Minibinder design against TsaE

The target is the tRNA threonylcarbamoyladenosine biosynthesis protein TsaE from an unclassified Bacteroidota organism.

Target sequence: MISFKVKSLEELNEAAAWVLQNIGNNKIVAFYTEMGAGKTTLIKEICKQLNCMSNVTSPTYTIVNEYNTFENNSIFHFDFYRLSSTKEIIDIGFEEYINSENYCFIEWPELAEALLPINCQKINIKVDEKQNRLLTLYV

Starting binder: MSRRRRLITREERREIRKAFYRIYRDMLYELLDRGGSDEELRRVREAFDEFQREFWREYEVEDDRRR

Here is the predicted structure of the unmutated complex.
């Protein structure tokens, strides 16, 4: 595992670049964080660096958002916080998204664990008392 | 030397993948209906991934080259 420390949410552009550098060709990224740790803000910055043209917000209500890049690629952004069963994840066709060769960013991935590919990149964000974030990428 | 890989268009690959994912989804639903565990779901996913990896080894996607 490797880690990256940021002092504030304003420094998330460096964190996003670090994530993209270290995931390589592995486009399925699951975010394991506590509430308020900044995962959606980090995802927004990652999408910006992938040339996303869409407004990035947490898909807590919609479960999945599709964003477009100016190269005509898609980015899929999931939030499973409000789901109660693995069946609901299967119902949206999650397997087709993760096998589409597009980036998939997954908030609250716990309910999907059995469905994640073995090469899924897992990121943890911890917040300390001084509001620093420690990003840990499990390689 | 191993056998030459078969050429397939992107559209043909997409349609075959769609068919495989329909079957896979049906297997997942059946497993959940029987009260299958997360471990059983993971084993089915892993088996499906291995099946696809072996199936697609025989194919090479045809480029959109004109010649």
């Amino acid at each position: 595992m490797i880690s990256f420390k940021v002092k504030s949410l304003e420094e998330l552009n460096e964190a996003a670049a670090w994530v993209l550098q270290n995931i390589g060709n592995n486009k399925i990224v699951a975010f394991y964080t506590e509430m308020g740790a900044g995962k959606t803000t980090l995802i927004k910055e990652i999408c910006k660096q992938l040339n996303c043209m869409s407004n990035v917000t947490s898909p807590t209500y919609t479960i999945v958002n599709e964003y477009n890049t100016f190269e005509n690629n898609s980015i899929f952004h999931f939030d499973f916080y409000r789901l109660s069963s693995t069946k609901e994840i299967i119902d949206i066709g999650f397997e087709e998204y993760i096998n589409s060769e597009n980036y998939c960013f997954i908030e609250w991935p716990e309910l999907a664990e059995a469905l994640l590919p073995i090469n899924c990149q897992k990121i943890n964000i911890k917040v300390d008392e001084k509001q620093n974030r420690l990003l840990t990428l499990y390689v | 030397m191993s056998r030459r890989r078969r050429l397939i268009t992107r559209e043909e690959r997409r349609e075959i993948r769609k068919a495989f994912y329909r079957i896979y989804r049906d297997m997942l639903y059946e497993l959940l209906d029987r009260g299958g565990s997360d471990e059983e779901l993971r084993r089915v996913r892993e088996a499906f991934d291995e099946f696809q990896r072996e199936f697609w080894r025989e194919y090479e996607v045809e480029d959109d080259r004109r010649r």

All structures and binding changes described here are computational predictions, not experimental observations.

Round 1. The binder receives R25I and R45L. R25, in its first helix, forms a salt bridge with target E95; R45, in its second, lies against target L115, L116 and P117 and hydrogen-bonds to the L116 backbone. The variant ranks lower than the starting design and cannot be placed reliably. Neither hydrocarbon side chain can reproduce arginine's polar bonds, which may explain the loss.

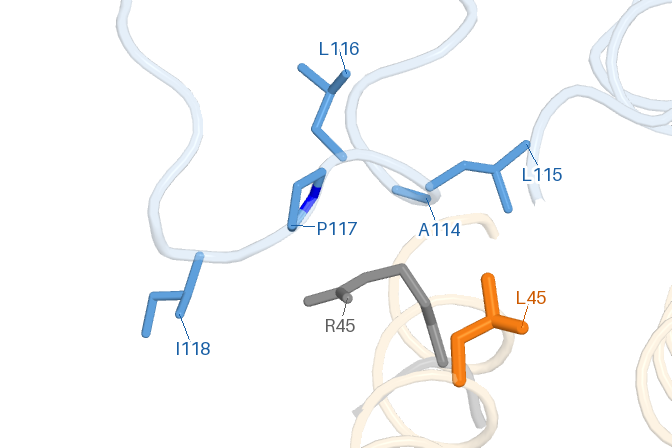
R45L laid onto the earlier pose near target A114 to I118, with the old side chain gray, the new one orange and target residues blue. Each close-up shows one of several predicted models, with close polar atoms joined by dashes; the text counts only contacts that most of the models share.

Round 2. R25Q and L28I alter the binder's bridge to E95 and a leucine resting on target I90 and L115. Predicted affinity decreases, and the binding geometry is uncertain. Glutamine lacks the charge and isoleucine branches closer to the backbone, so either could be responsible.

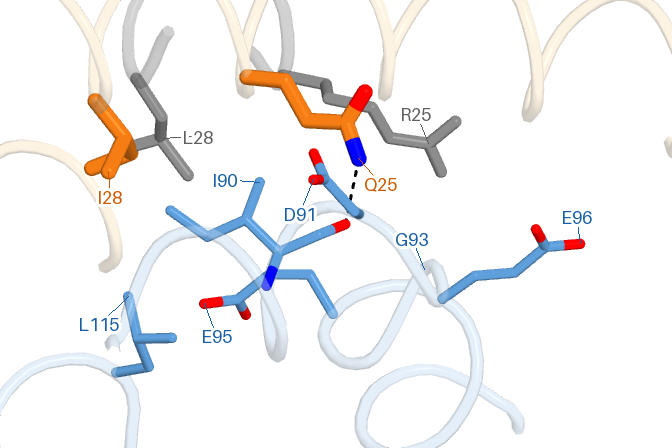
R25Q and L28I near target I90, E95, E96 and L115.

Round 3. Y24V shortens a first-helix residue touching target E95, while R45L again replaces the arginine beside L115 to P117. The modelled interaction gets weaker, with no dependable arrangement of the chains. Valine may not reach E95, but the changes cannot be judged separately.

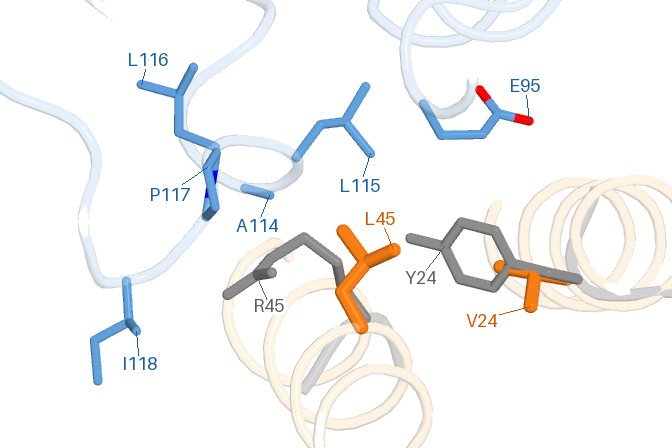
Y24V and R45L with target E95 and A114 to I118.

Round 4. R17D replaces a first-helix arginine bonded to the target's N99 backbone, and R42M a second-helix arginine against A114. The pair ranks lower, and its position on the target is unresolved. Aspartate plausibly brings an unwelcome negative charge toward target E101.

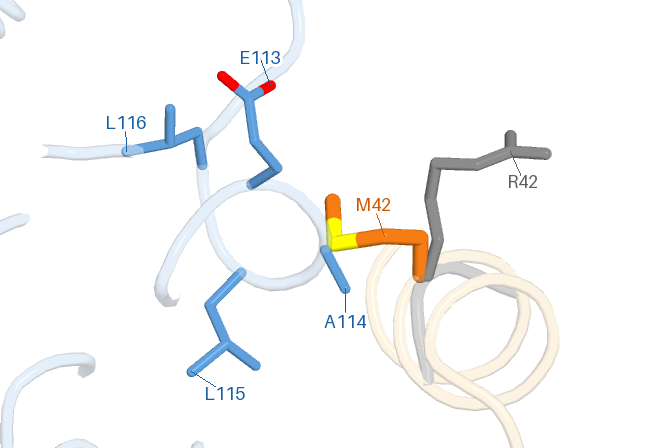
R42M laid onto the earlier pose beside target E113 to L116.

Round 5. Y21I and Q52K come together. Binder Y21 contacts target E95, E96 and N99, hydrogen-bonding to the last, while Q52 in the second helix has no lasting contact. Predicted affinity is much higher, and this design becomes the incumbent. I21 still touches E96 and N99, K52 now supplies a hydrogen bond to N99, and binder L41 reaches target T86. A smaller side chain and an added positive charge may together suit this acidic patch.

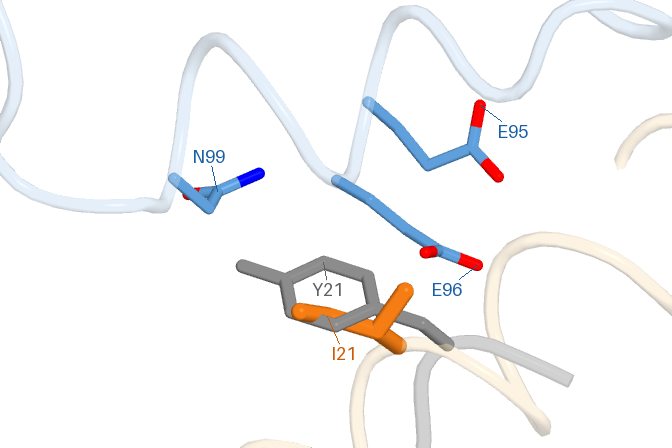
Y21I beside target E95, E96 and N99.

Round 6. The changes are E15A, at a binder position without a steady contact, and R25K. In the incumbent, R25 both bridges to target E95 and hydrogen-bonds to the I90 backbone. The variant ranks lower. K25 touches I90 without that bond and pairs with E96 instead. The rearrangement may carry a cost, though E15A could also act indirectly.

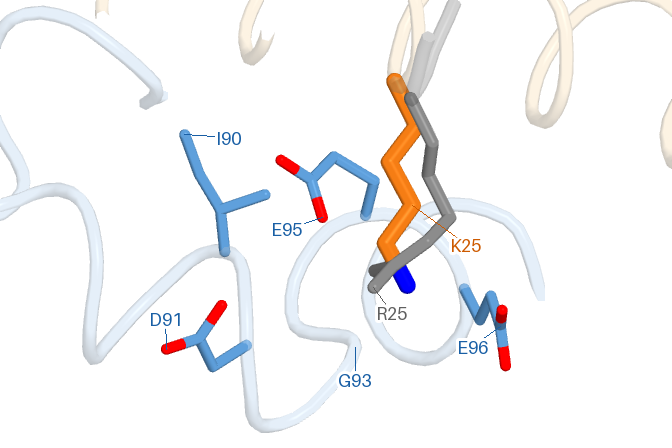
R25K among target I90, D91, E95 and E96.

Round 7. R45K is combined with F48A. Binder R45 now bonds to the backbone of target A114 and L116, whereas neighboring F48 only grazes N99. The combination is predicted to be severely damaging, and no trustworthy complex emerges. Lysine has fewer hydrogen-bond donors than arginine, and removing the phenyl ring may undermine the binder's own packing.

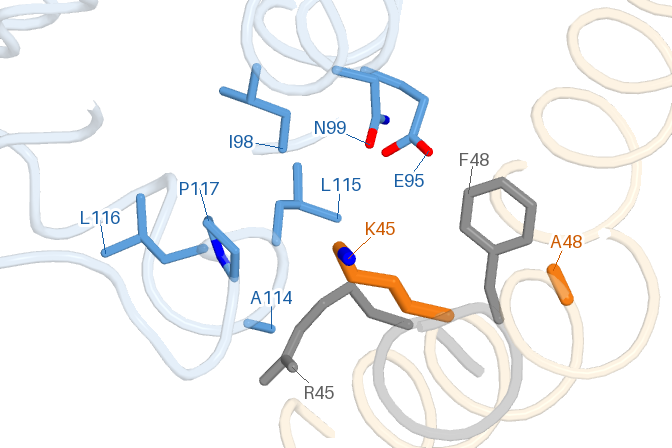
R45K and F48A with target E95, I98, N99 and A114 to P117.

Round 8. R25K and R45Q replace the binder arginines that bond to target I90 and E95, and to A114 and L116, respectively. The pair is predicted to be tolerated, ranking about level with the incumbent, which is retained. K25 bridges to both E95 and E96, while Q45 touches only L115. Binder R42 gains a bond to the E113 backbone, and binder D49 meets P117 and bonds to the I118 backbone. These neighbors may compensate for what R45 supplied.

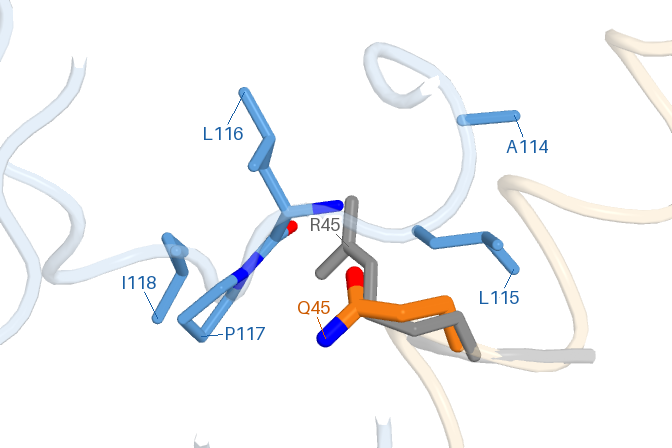
R45Q beside target A114 to I118.

Round 9. I23G changes a first-helix residue with no consistent target contact, and D38Q a second-helix residue that just brushes target T86 and A114. Predicted affinity increases, making this the new incumbent. Q38 hydrogen-bonds to T86, perhaps thanks to its longer reach, although a salt bridge between binder R13 and target E101 disappears. G23 makes no contact either, and since glycine usually destabilizes helices, its contribution is unclear.

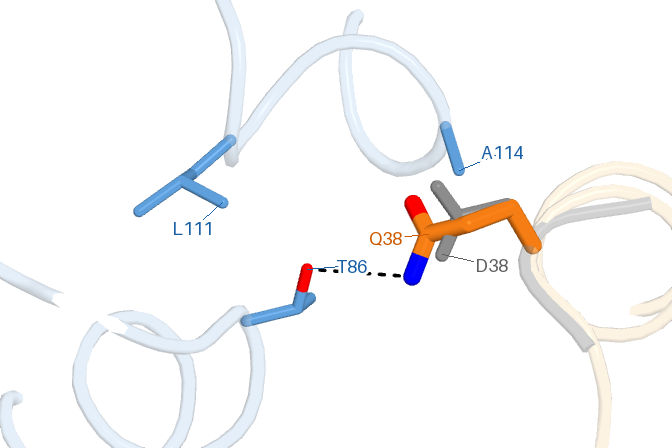
D38Q near target T86, L111 and A114.

Round 10. I21M alters the binder's contact with target E96 and N99, and R45H its backbone bonds to A114 and L116. The modelled interaction gets far weaker, leaving the placement in doubt. Histidine is probably too short to stand in for arginine, and flexible methionine may fit less snugly than isoleucine.

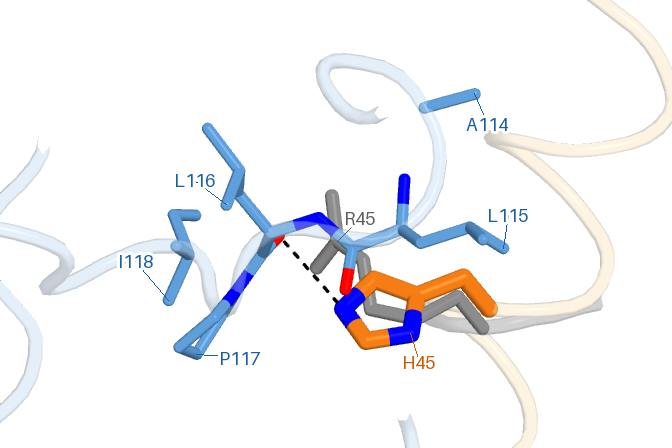
R45H beside target A114 to I118.

Round 11. R25K, at the arginine engaging target I90 and E95, is paired with E30A, at a binder position with no stable contact. Predicted affinity is lower. K25 again touches I90 and switches to E96, while binder L32 loses I90 and R45 loses P117. Reduced packing may be the cost, but it cannot be assigned to either change.

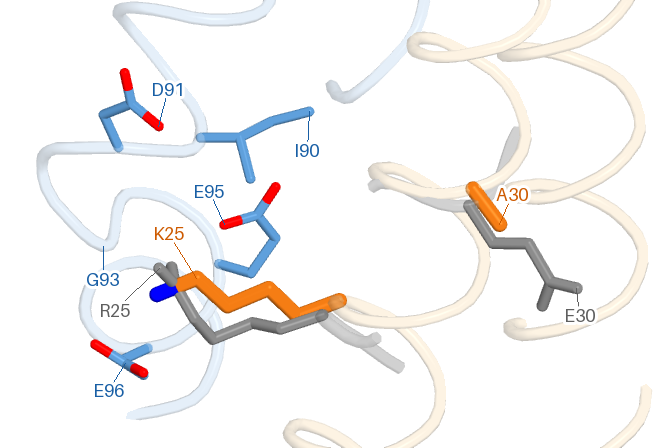
R25K and E30A, with target I90, D91, E95 and E96 drawn.

Round 12. L32E replaces a first-helix leucine against target K87 and I90, and R45I the arginine along A114 to P117. This design ranks far lower and has no well-defined binding mode. Glutamate could in principle pair with K87, but it puts charge beside nonpolar I90, while isoleucine offers the target backbone no side-chain donor.

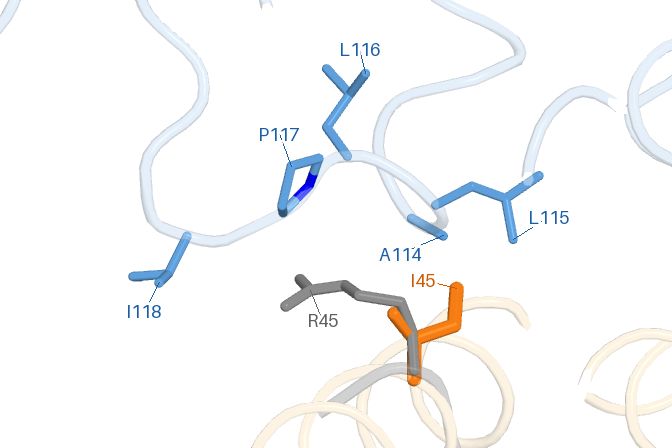
R45I laid onto the earlier pose near target A114 to I118.

Round 13. R25Y and L28W put aromatic rings where the binder meets target I90, E95 and L115. Predicted affinity decreases sharply, and the model cannot settle on a complex. Crowding around I90 and loss of the salt bridge are both plausible causes.

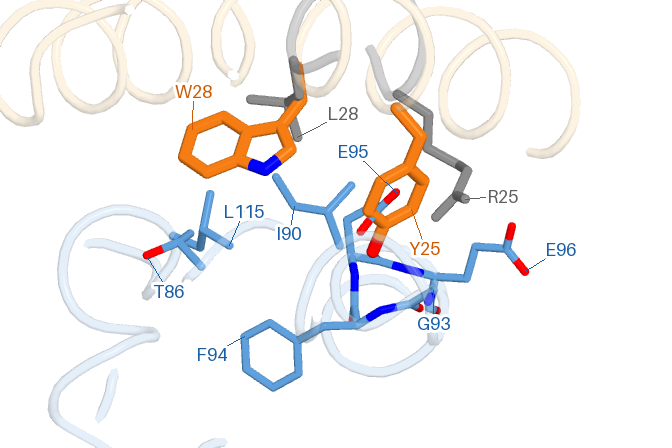
R25Y and L28W laid onto the earlier pose near target I90, F94, E95 and L115.

Round 14. R25K again replaces the partner of target I90 and E95, this time with E46I, at a second-helix position lacking a persistent contact. The pair is predicted to be advantageous and becomes the incumbent. K25 touches I90 and bridges to E96, and I46 rests against I118 in a target loop. Binder R42 bonds to the backbone of E113 and L116, and the R13 bridge to E101 returns; R45 loses its bonds to A114 and L116, and L32 leaves I90. Because R25K brings no gain in its other pairings, the new hydrophobic contact is the likelier explanation, though E46I is never tested alone.

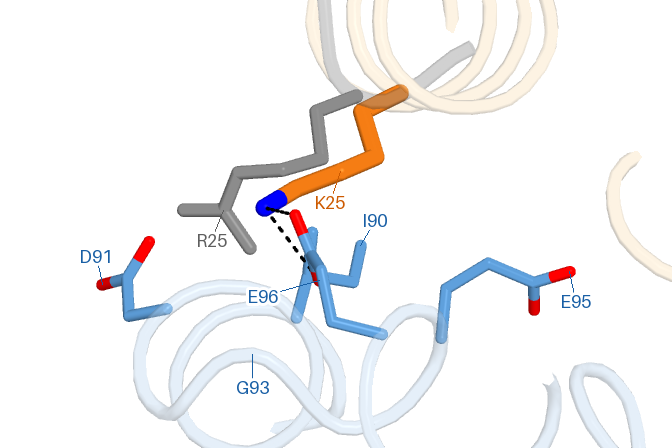
R25K near target I90, D91, E95 and E96.

Round 15. Y24F removes the hydroxyl from the binder tyrosine touching target E95, and R42F replaces the arginine that lies on A114 and bonds to E113 and L116. The modelled interaction becomes much weaker. Both phenylalanines keep their packing partners, but the backbone bonds vanish, as does the bridge from R13 to E101. Packing alone appears insufficient here, although the missing hydroxyl may also matter.

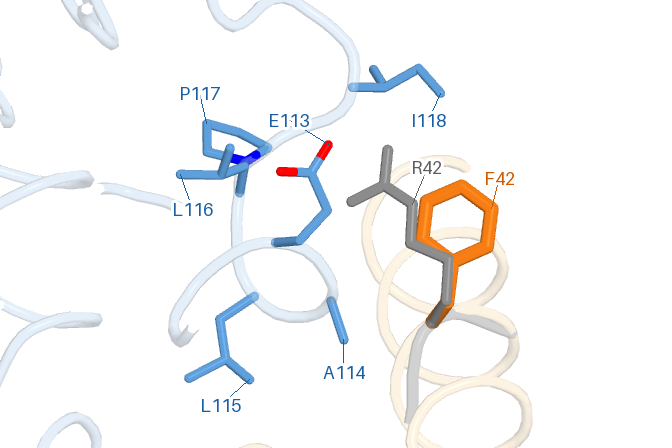
R42F beside target E113 to I118.

Round 16. R13K alters the binder's salt bridge to target E101, and D49S shortens a residue that touches I118 and bonds to its backbone. Predicted affinity is far lower, with no reliable docking geometry. Serine may fall short of the loop, and lysine may not reproduce arginine's pairing.

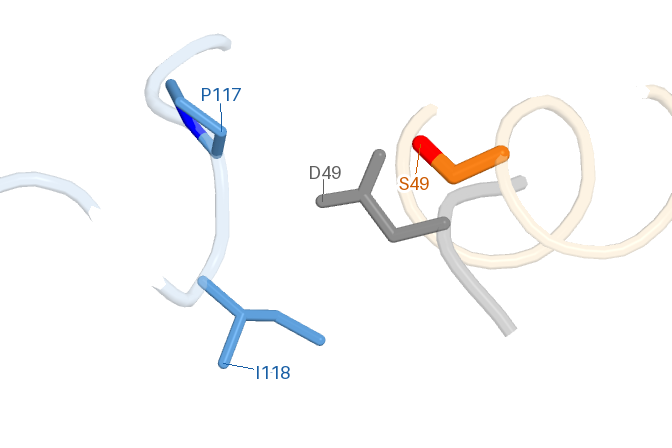
D49S near target P117 and I118.

The best design is that of round 14, carrying Y21I, I23G, R25K, D38Q, E46I and Q52K. It ranks far higher than the start, and its interface is predicted with confidence.

Final binder: MSRRRRLITREERREIRKAFIRGYKDMLYELLDRGGSQEELRRVRIAFDEFKREFWREYEVEDDRRR

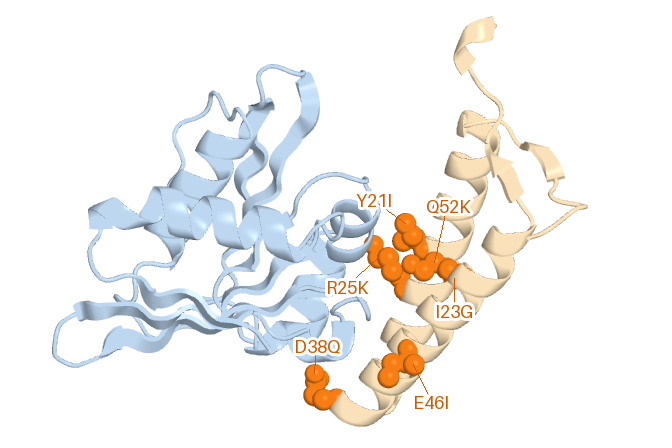
The final complex, with the target pale blue, the binder pale orange and side chains that differ from the start shown as orange spheres.

Against this target, the predictions favor positive charge facing the acidic residues: binder R13 and R17 at E101, K25 at E96, and R45 and K52 at E95, with K52 also bonding to N99. Beside these, I21 and Y24 provide packing. Binder L28, Y29 and L32 cover the target's K87, I90 and L115 patch, with Y29 hydrogen-bonding to D91 and Q38 to nearby T86.

Along target E113 to I118, the predictions favor side chains that bond to the backbone, namely binder R42, R45 and D49, together with a hydrophobic residue at 46 against I118. They argue against uncharged residues at binder position 25, nonpolar ones at 42 or 45, great bulk at 28, and acids at 17 or 32. Glutamine is the only replacement at 45 to appear in a tolerated pair. Since every change is tested with a partner, these preferences for individual positions remain inferences.